Q: What chemical problem does this site on a TusA family sulfurtransferase from Bacillota pose for a nanobody?

A: A helix lies beside an exposed strand edge. A binder has to satisfy backbone hydrogen bonds and cover nonpolar patches while accommodating nearby charges of both signs. Computation, rather than measurement, supplies every structure here and every verdict on whether binding rises, falls or holds.

Q: The target sequence is MIKINCFGDICPVPILKINKELPKLRSGETLEVVCDHGCVVESIRDKYQHCDVTIEEVMNGVWEIHIIKN

The starting nanobody, numbered sequentially rather than by an antibody scheme, is QVQLVESGGGLVQAGDSLRLSCAASGRSASDADMAWFRQAPGKEREFVAAIDYRGRIRYYADSVRGRFTISKDNAKNTVNLRMNSLKSEDTAIYYCAAVVGAHWELLKREPIYSYWGQGTQVTVSS

Backbone model:
């Protein structure tokens, strides 16, 4: 599992970070993203809609997102 | 239109686990975001957990985070609340609620929910 810290990042920065790291994963591995802006959550939902993506608000305004590489 | 039926409540001891289920039926059941609220005697109803209609976005109240897990079985339109490490403070009537067409950021907000189950009692004794 690779973890990306996106605190303070706004679009498109988190998407760029994900696109850099996701190719390094094997099939079935997880990329974990932690962010604090709702626009990032919306962008991930949109751009990775064909991946297995789960999202949890882990505290007010903070999201933990898991993208499982196919 | 969504109809909701809760099940799984009961009397347990502190530290035990319990699983609540909420079965959704009706024309819009597969499109419904769903949540659990609870009301202890003499208290206002409070948010417990929510999950979006696809089962991908989850929310928890701070008081239950790490102990409760919400999940959805899309094939059955059923949402489950697994409650671990139960405390006497978890004693309440637990209500399932649903909404269609809400923005995903609003799922902790009680006023958005249009459909409600009858409630199921959970009692945690010392």
């Amino acid at each position: 599992m690779i973890k990306i810290n996106c605190f303070g990042d706004i679009c498109p920065v988190p998407i760029l970070k994900i696109n850099k790291e996701l190719p390094k994963l094997r099939s079935g591995e997880t990329l974990e993203v932690v962010c604090d802006h709702g626009c990032v959550v919306e962008s991930i939902r949109d751009k990775y809609q064909h991946c297995d993506v789960t999202i949890e608000e882990v505290m007010n305004g903070v999201w933990e997102i898991h993208i499982i590489k196919n | 239109q969504v109809q909701l039926v809760e099940s799984g409540g009961g009397l347990v001891q502190a530290g035990d686990s319990l699983r609540l289920s909420c079965a959704a039926s009706g024309r819009s059941a597969s499109d419904a975001d769903m949540a659990w609220f609870r009301q202890a005697p003499g208290k206002e109803r409070e948010f417990v957990a929510a999950i979006d209609y696809r089962g991908r976005i989850r929310y928890y109240a701070d008081s239950v985070r790490g102990r409760f897990t919400i999940s959805k079985d899309n094939a059955k339109n059923t949402v489950n609340l697994r409650m671990n490490s139960l405390k006497s403070e978890d004693t309440a009537i637990y209500y399932c609620a649903a909404v269609v067409g809400a923005h995903w950021e609003l799922l902790k907000r009680e006023p958005i929910y249009s459909y409600w189950g009858q409630g199921t009692q959970v009692t945690v004794s010392s």

How do they meet?

A: In CDR2, binder Arg56 and Arg58 pair backbones with the target strand at Ile55 and Glu57, with binder Ile57 and Tyr59 alongside. In CDR3, binder Trp104 rests on the target helix and Lys108 reaches target Glu57. Each round's replacements are made in the binder and compared with the parent, the best design so far.

Q: Is Ile57Glu predicted to improve on the parent?

A: No, it is a large step backward. Binder Ile57 lies against target Arg45 and Ile55, while the variant has no reliable placement. Glutamate could in principle pair with arginine, but the likely cost is putting a charge where hydrocarbon fits.

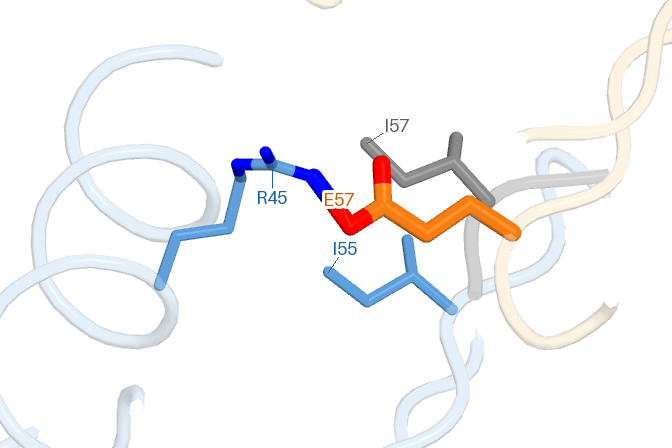
Ile57Glu beside target Arg45 and Ile55, with the old side chain gray, the new one orange and target residues blue. These views use one predicted model apiece and draw its polar contacts as dashes; the discussion ignores those that don't recur across predictions.

Q: Would Ile57Ala disrupt binding?

A: Yes, predicted binding drops, and the docking becomes uncertain. Alanine is nonpolar, but its methyl group is probably too short to reach target Ile55 and the hydrocarbon stem of Arg45.

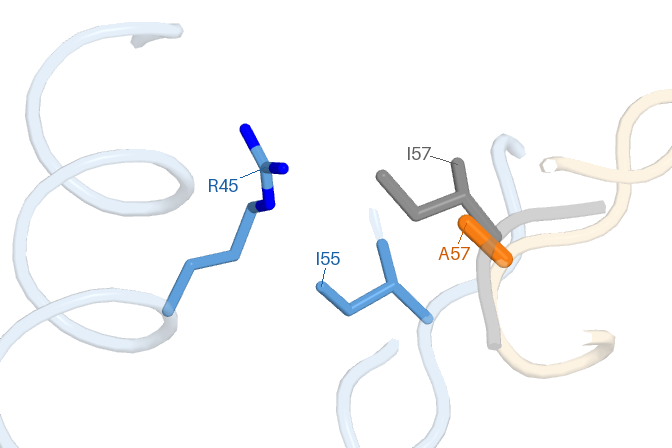
Ile57Ala laid onto the parent's pose, near target Arg45 and Ile55.

Q: Do Arg56Lys, Ile57Arg and Tyr59Val together strengthen the hold?

A: No, modelled binding gets much weaker. No dependable arrangement replaces the parent's contacts with target Arg45, Ile55 and Glu57. An arginine facing target Arg45 could be repelled, but the blame cannot be divided among these replacements.

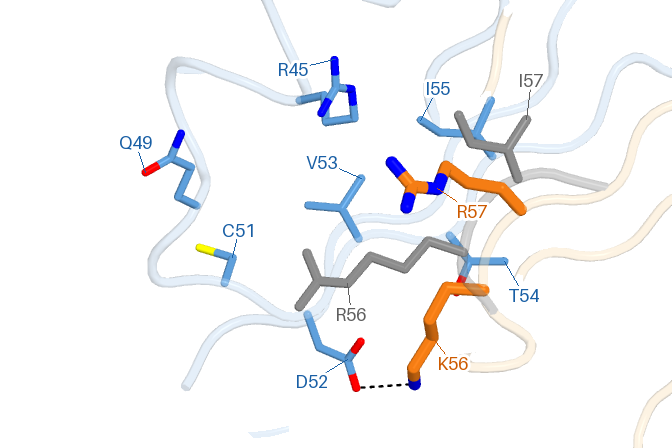
Arg56Lys and Ile57Arg, with target residues including Arg45, Val53 and Ile55.

Q: Is the Ile57Tyr variant a weaker or stronger partner?

A: Weaker, the prediction says, with no settled position on the target. Tyrosine offers plenty of nonpolar surface, but its broad ring may not fit where branched isoleucine meets target Arg45 and Ile55.

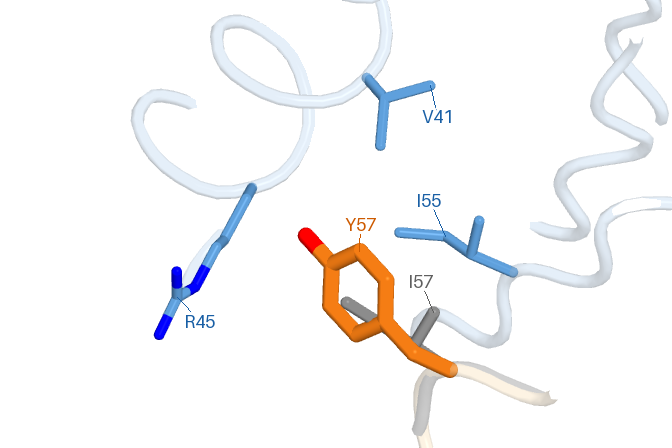
Ile57Tyr near target Val41, Arg45 and Ile55.

Q: Does combining Arg58Lys, Tyr59Phe and Lys108Arg do anything to binding?

A: Yes, it is predicted to weaken it. All these binder positions touch target Glu57 in the parent, and Lys108 also hydrogen bonds to target Asn60. Although each replacement looks conservative, the variant has no trustworthy pose, and none can be singled out.

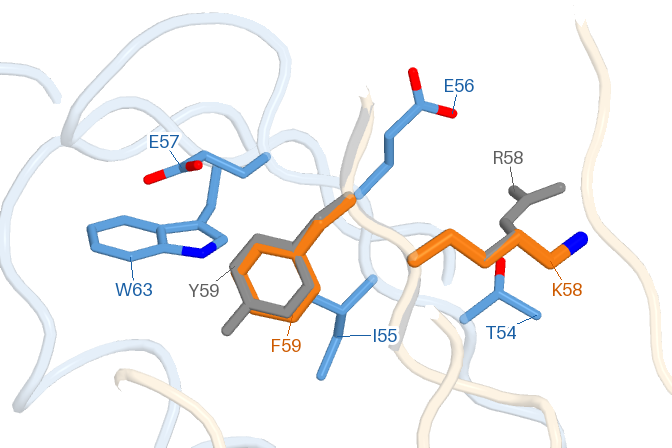
Arg58Lys and Tyr59Phe laid onto the parent's pose, near target Ile55, Glu56, Glu57 and Trp63.

Q: Does Tyr59Arg weaken or strengthen the grip?

A: It weakens the computed grip. Binder Tyr59 rests against target Glu57, so a salt bridge might seem within reach, yet no convincing complex emerges. The broad tyrosine ring may matter more than an opposite charge.

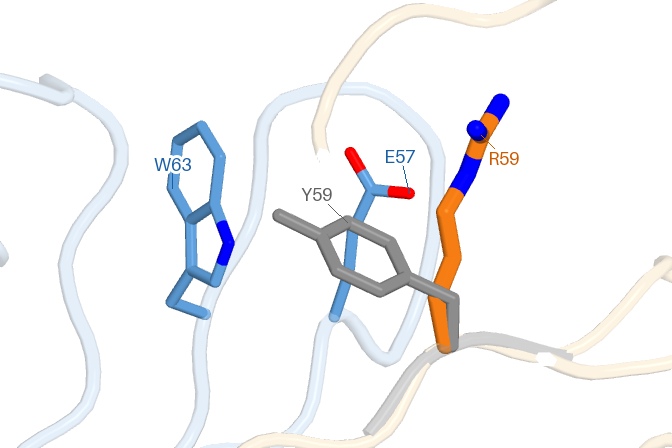
Tyr59Arg laid onto the parent's pose, near target Glu57 and Trp63.

Q: Is Arg56Ile expected to be an improvement?

A: Yes, a predicted improvement, and it becomes the parent. Binder Arg56 offers only a backbone hydrogen bond to target Ile55. Isoleucine keeps that and nestles against target Val53 and Ile55, which plausibly explains the gain, since its branched shape suits both a strand and nonpolar neighbors. Target Arg45 also gains a salt bridge with binder Asp52 and a hydrogen bond from binder Arg54 to its backbone.

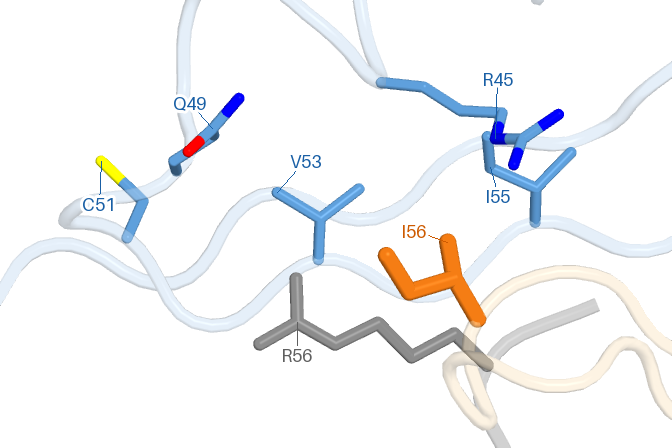
Arg56Ile among target Arg45, Val53 and Ile55.

Q: Would Ile56Arg, Arg58Lys and Tyr59Asp together disrupt binding?

A: Yes, severely in the prediction, leaving the pose unresolved. The set undoes the favorable isoleucine and swaps binder Tyr59, now touching target Glu57 and Trp63, for an acid that Glu57 could repel. Either could hurt, and the lysine's share is unknown.

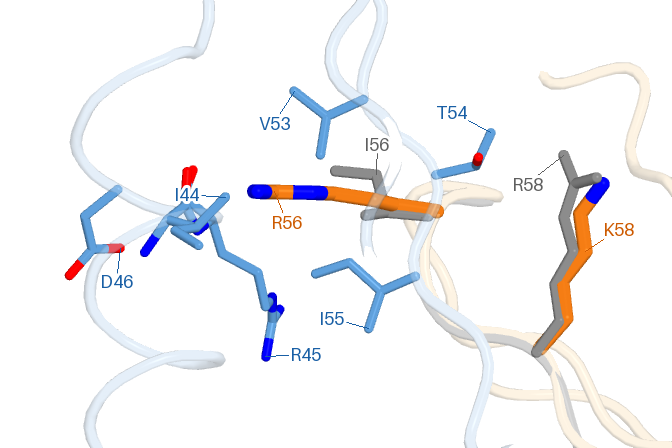
Ile56Arg and Arg58Lys laid onto the parent's pose, near target Arg45, Val53 and Ile55.

Q: Does Trp104Val strengthen the hold?

A: Yes, modelled binding strengthens greatly, and this is the new parent. Binder Trp104 covers target Gly38, Val41, Glu42 and Trp63. Valine gives up Trp63 but keeps the helix contacts, hydrogen bonding to Glu42 through its backbone. Binder Tyr53 and Arg54 now lean on target Arg45, the charge of Arg54 no longer crowds it, and binder Ile57 reaches target Val41. Removing bulk may let the binder seat more snugly.

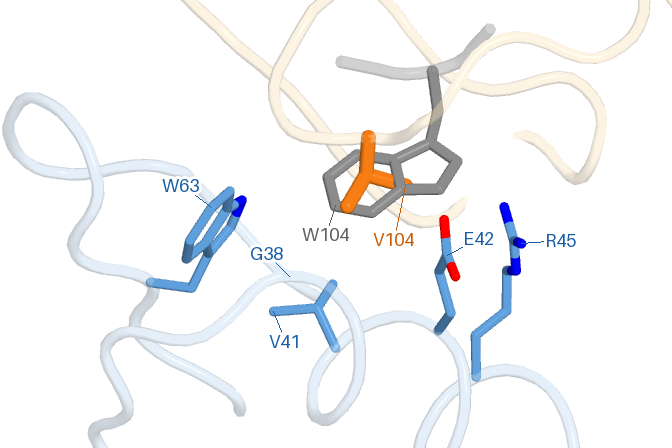
Trp104Val with target Gly38, Val41, Glu42, Arg45 and Trp63.

Q: Is the Arg58Tyr variant a weaker or stronger partner?

A: Apparently neither in the prediction, so the parent stays. Tyrosine preserves the backbone hydrogen bonds to target Ile55 and Glu57 and adds contact with Glu56, while binder Tyr59 loses touch with target Trp63. The gain and loss may cancel.

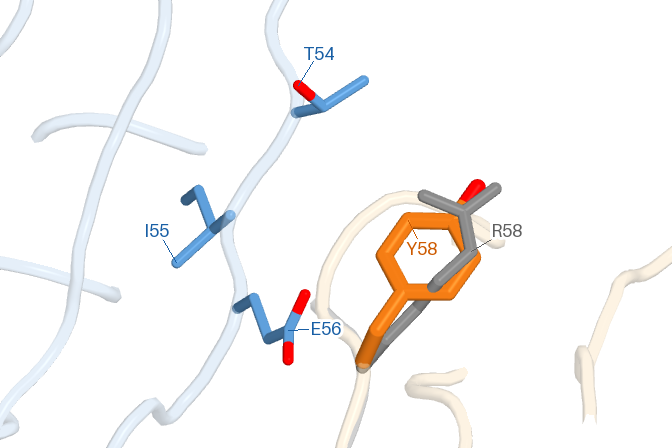
Arg58Tyr beside target Thr54, Ile55 and Glu56.

Q: Does Tyr59His do anything to binding?

A: Yes, it sharply weakens predicted binding. Histidine still touches target Glu57 and Trp63, and even adds a hydrogen bond to Glu57, so the contacts do not explain the loss.

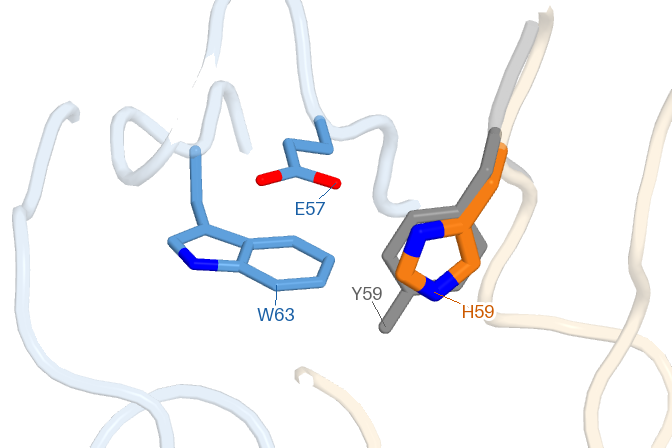
Tyr59His beside target Glu57 and Trp63.

Q: Does Tyr53Ala weaken or strengthen the grip?

A: It weakens the computed grip greatly. The ring of binder Tyr53 lies against target Arg45, whereas alanine makes no lasting contact. The positive charge of binder Arg54 again sits near Arg45, and binder Glu105 loses its contacts with target Gly38 and Trp63. The ring probably steadies this wider arrangement.

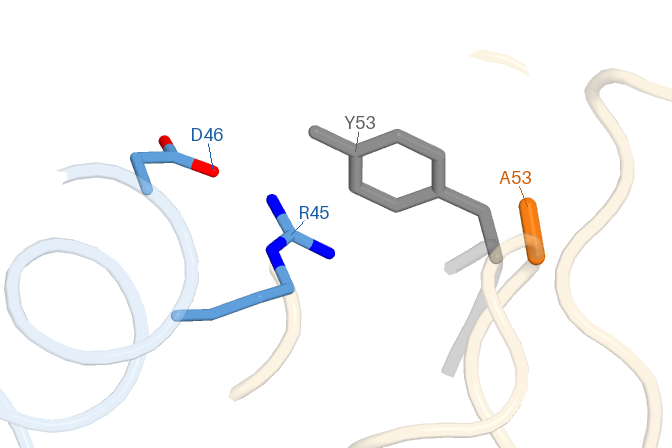
Tyr53Ala near target Arg45 and Asp46.

Q: Is Ile57Phe predicted to beat the parent?

A: No, it falls far behind. Binder Ile57 now fits among target Val41, Arg45 and Ile55, and phenylalanine yields no reliable docking. With alanine and tyrosine also unfavorable, this spot seems to select for size and shape as well as nonpolar character.

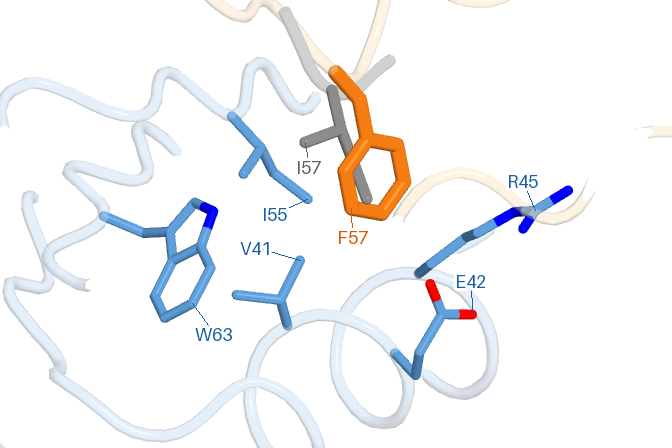
Ile57Phe among target Val41, Glu42, Arg45, Ile55 and Trp63.

Q: Would Arg58Leu disrupt binding?

A: Yes, predicted binding suffers badly, and the binder's placement becomes uncertain. Arg58 bonds to target Ile55 and Glu57 through its backbone, which leucine shares, so those contacts do not explain the result. Lost charge is also an incomplete answer, since tyrosine is tolerated.

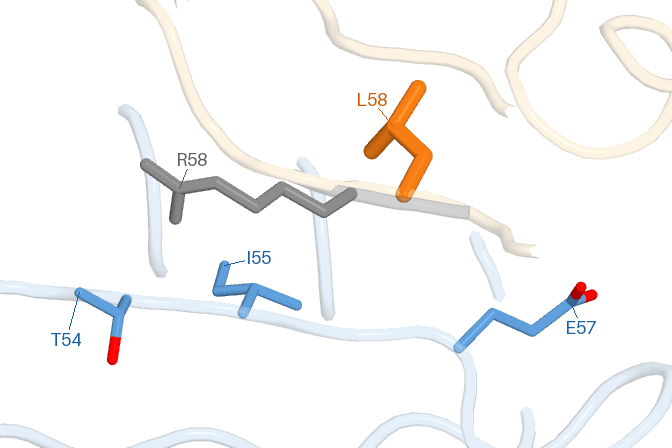
Arg58Leu laid onto the parent's pose, near target Thr54, Ile55 and Glu57.

Q: Does Arg58Gln strengthen the hold?

A: No, modelled binding gets far weaker. Glutamine keeps the backbone bond to target Ile55 but loses the one to Glu57, and binder Glu105 lets go of the backbone of target Gly38. Perhaps the longer reach of arginine or tyrosine supports the strand pairing better than glutamine or leucine can.

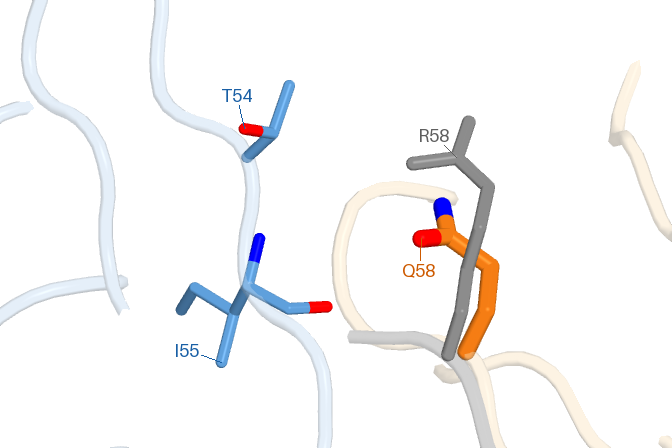
Arg58Gln beside target Thr54 and Ile55.

Q: With Met34Val, Tyr53Phe and Arg58Tyr together, is the binder a weaker or stronger partner?

A: Stronger, by prediction, and all three carry forward. Binder position 34, in CDR1, has no persistent target contact before or after. Phe53 keeps a ring against target Arg45, suggesting the hydroxyl is dispensable. Tyr58 again keeps the strand pairing and touches target Glu56, while binder Tyr59 loses target Trp63. Arg58Tyr alone is about neutral, so the gain may come from either other replacement or from the combination.

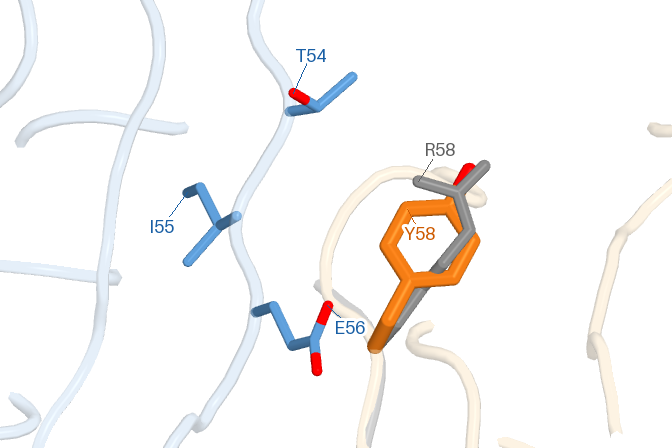
Arg58Tyr, one of this round's replacements, beside target Thr54, Ile55 and Glu56.

Q: Does Ile56Gly do anything to binding?

A: Yes, it greatly weakens predicted binding, and no stable placement is found. In this parent, binder Ile56 touches target Arg45 and Val53 and pairs its backbone with Ile55. Glycine removes the nonpolar side chain and probably loosens the strand too.

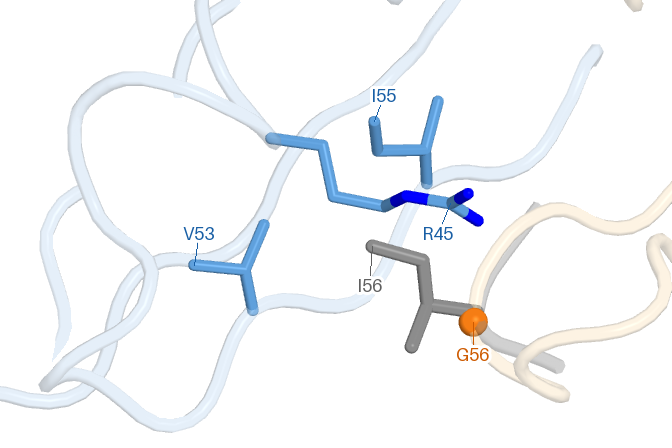
Ile56Gly near target Arg45, Val53 and Ile55.

Q: Does Lys108Arg weaken or strengthen the grip?

A: It weakens the computed grip greatly. Binder Lys108 forms a salt bridge with target Glu57 and a hydrogen bond with Asn60. Arginine holds no consistent contact, the binder shifts, and binder Arg54 loses its bond to the backbone of target Arg45. The charge is unchanged, so the wider, flat tip of arginine is the likely misfit.

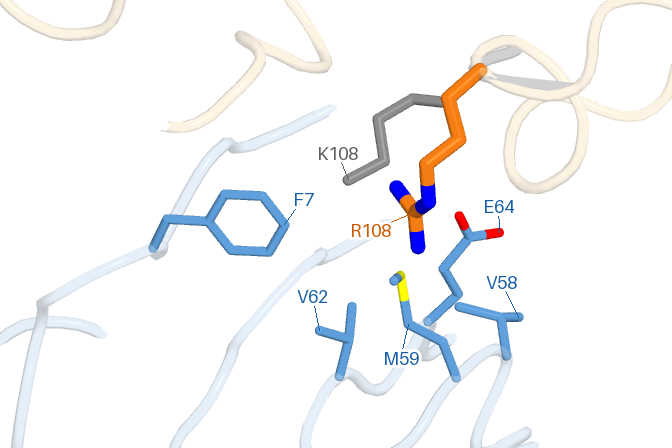
Lys108Arg with the parent laid onto the new pose, near target Phe7, Val58, Met59, Val62 and Glu64.

Q: Which design comes out best overall?

A: The one carrying Met34Val, Tyr53Phe, Arg56Ile, Arg58Tyr and Trp104Val. It is predicted to bind far better than the starting design, with a confidently modelled interface.

Its sequence is QVQLVESGGGLVQAGDSLRLSCAASGRSASDADVAWFRQAPGKEREFVAAIDFRGIIYYYADSVRGRFTISKDNAKNTVNLRMNSLKSEDTAIYYCAAVVGAHVELLKREPIYSYWGQGTQVTVSS

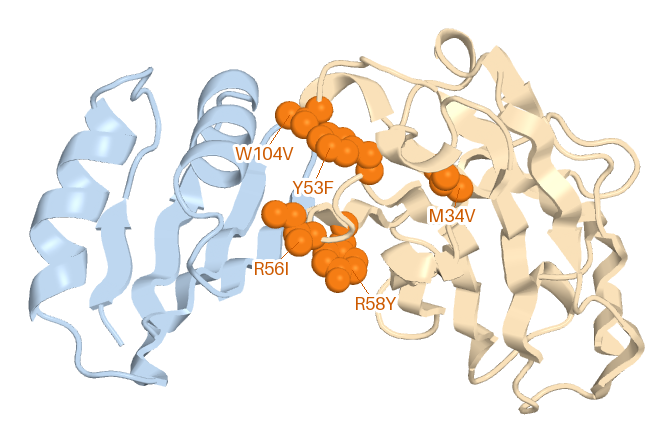
The whole final complex, with the target pale blue, the binder pale orange and side chains that differ from the start as orange spheres.

Q: What does this target want from a binder?

A: The predictions favor a CDR2 that pairs its backbone with target Ile55 and Glu57. Isoleucine at binder 56 covers target Val53, and isoleucine at 57 fits among target Val41, Arg45 and Ile55. Binder 58 takes arginine or tyrosine, and 59 prefers tyrosine against target Glu57. Target Arg45 is best met by an aromatic ring at binder 53, with Asp52 supplying the opposite charge.

In CDR3, they favor compact valine at 104 against the target helix, and lysine at 108 for target Glu57 and Asn60. Framework Tyr60 and Arg65 add contacts around target Glu56, though neither is tested by replacement.

They disfavor glycine or arginine at binder 56, acidic, tiny or aromatic side chains at 57, leucine or glutamine at 58, histidine or arginine at 59, alanine at 53, tryptophan at 104 and arginine at 108. A promising charge or an extra hydrogen bond appears to count for little here unless the side chain also fits.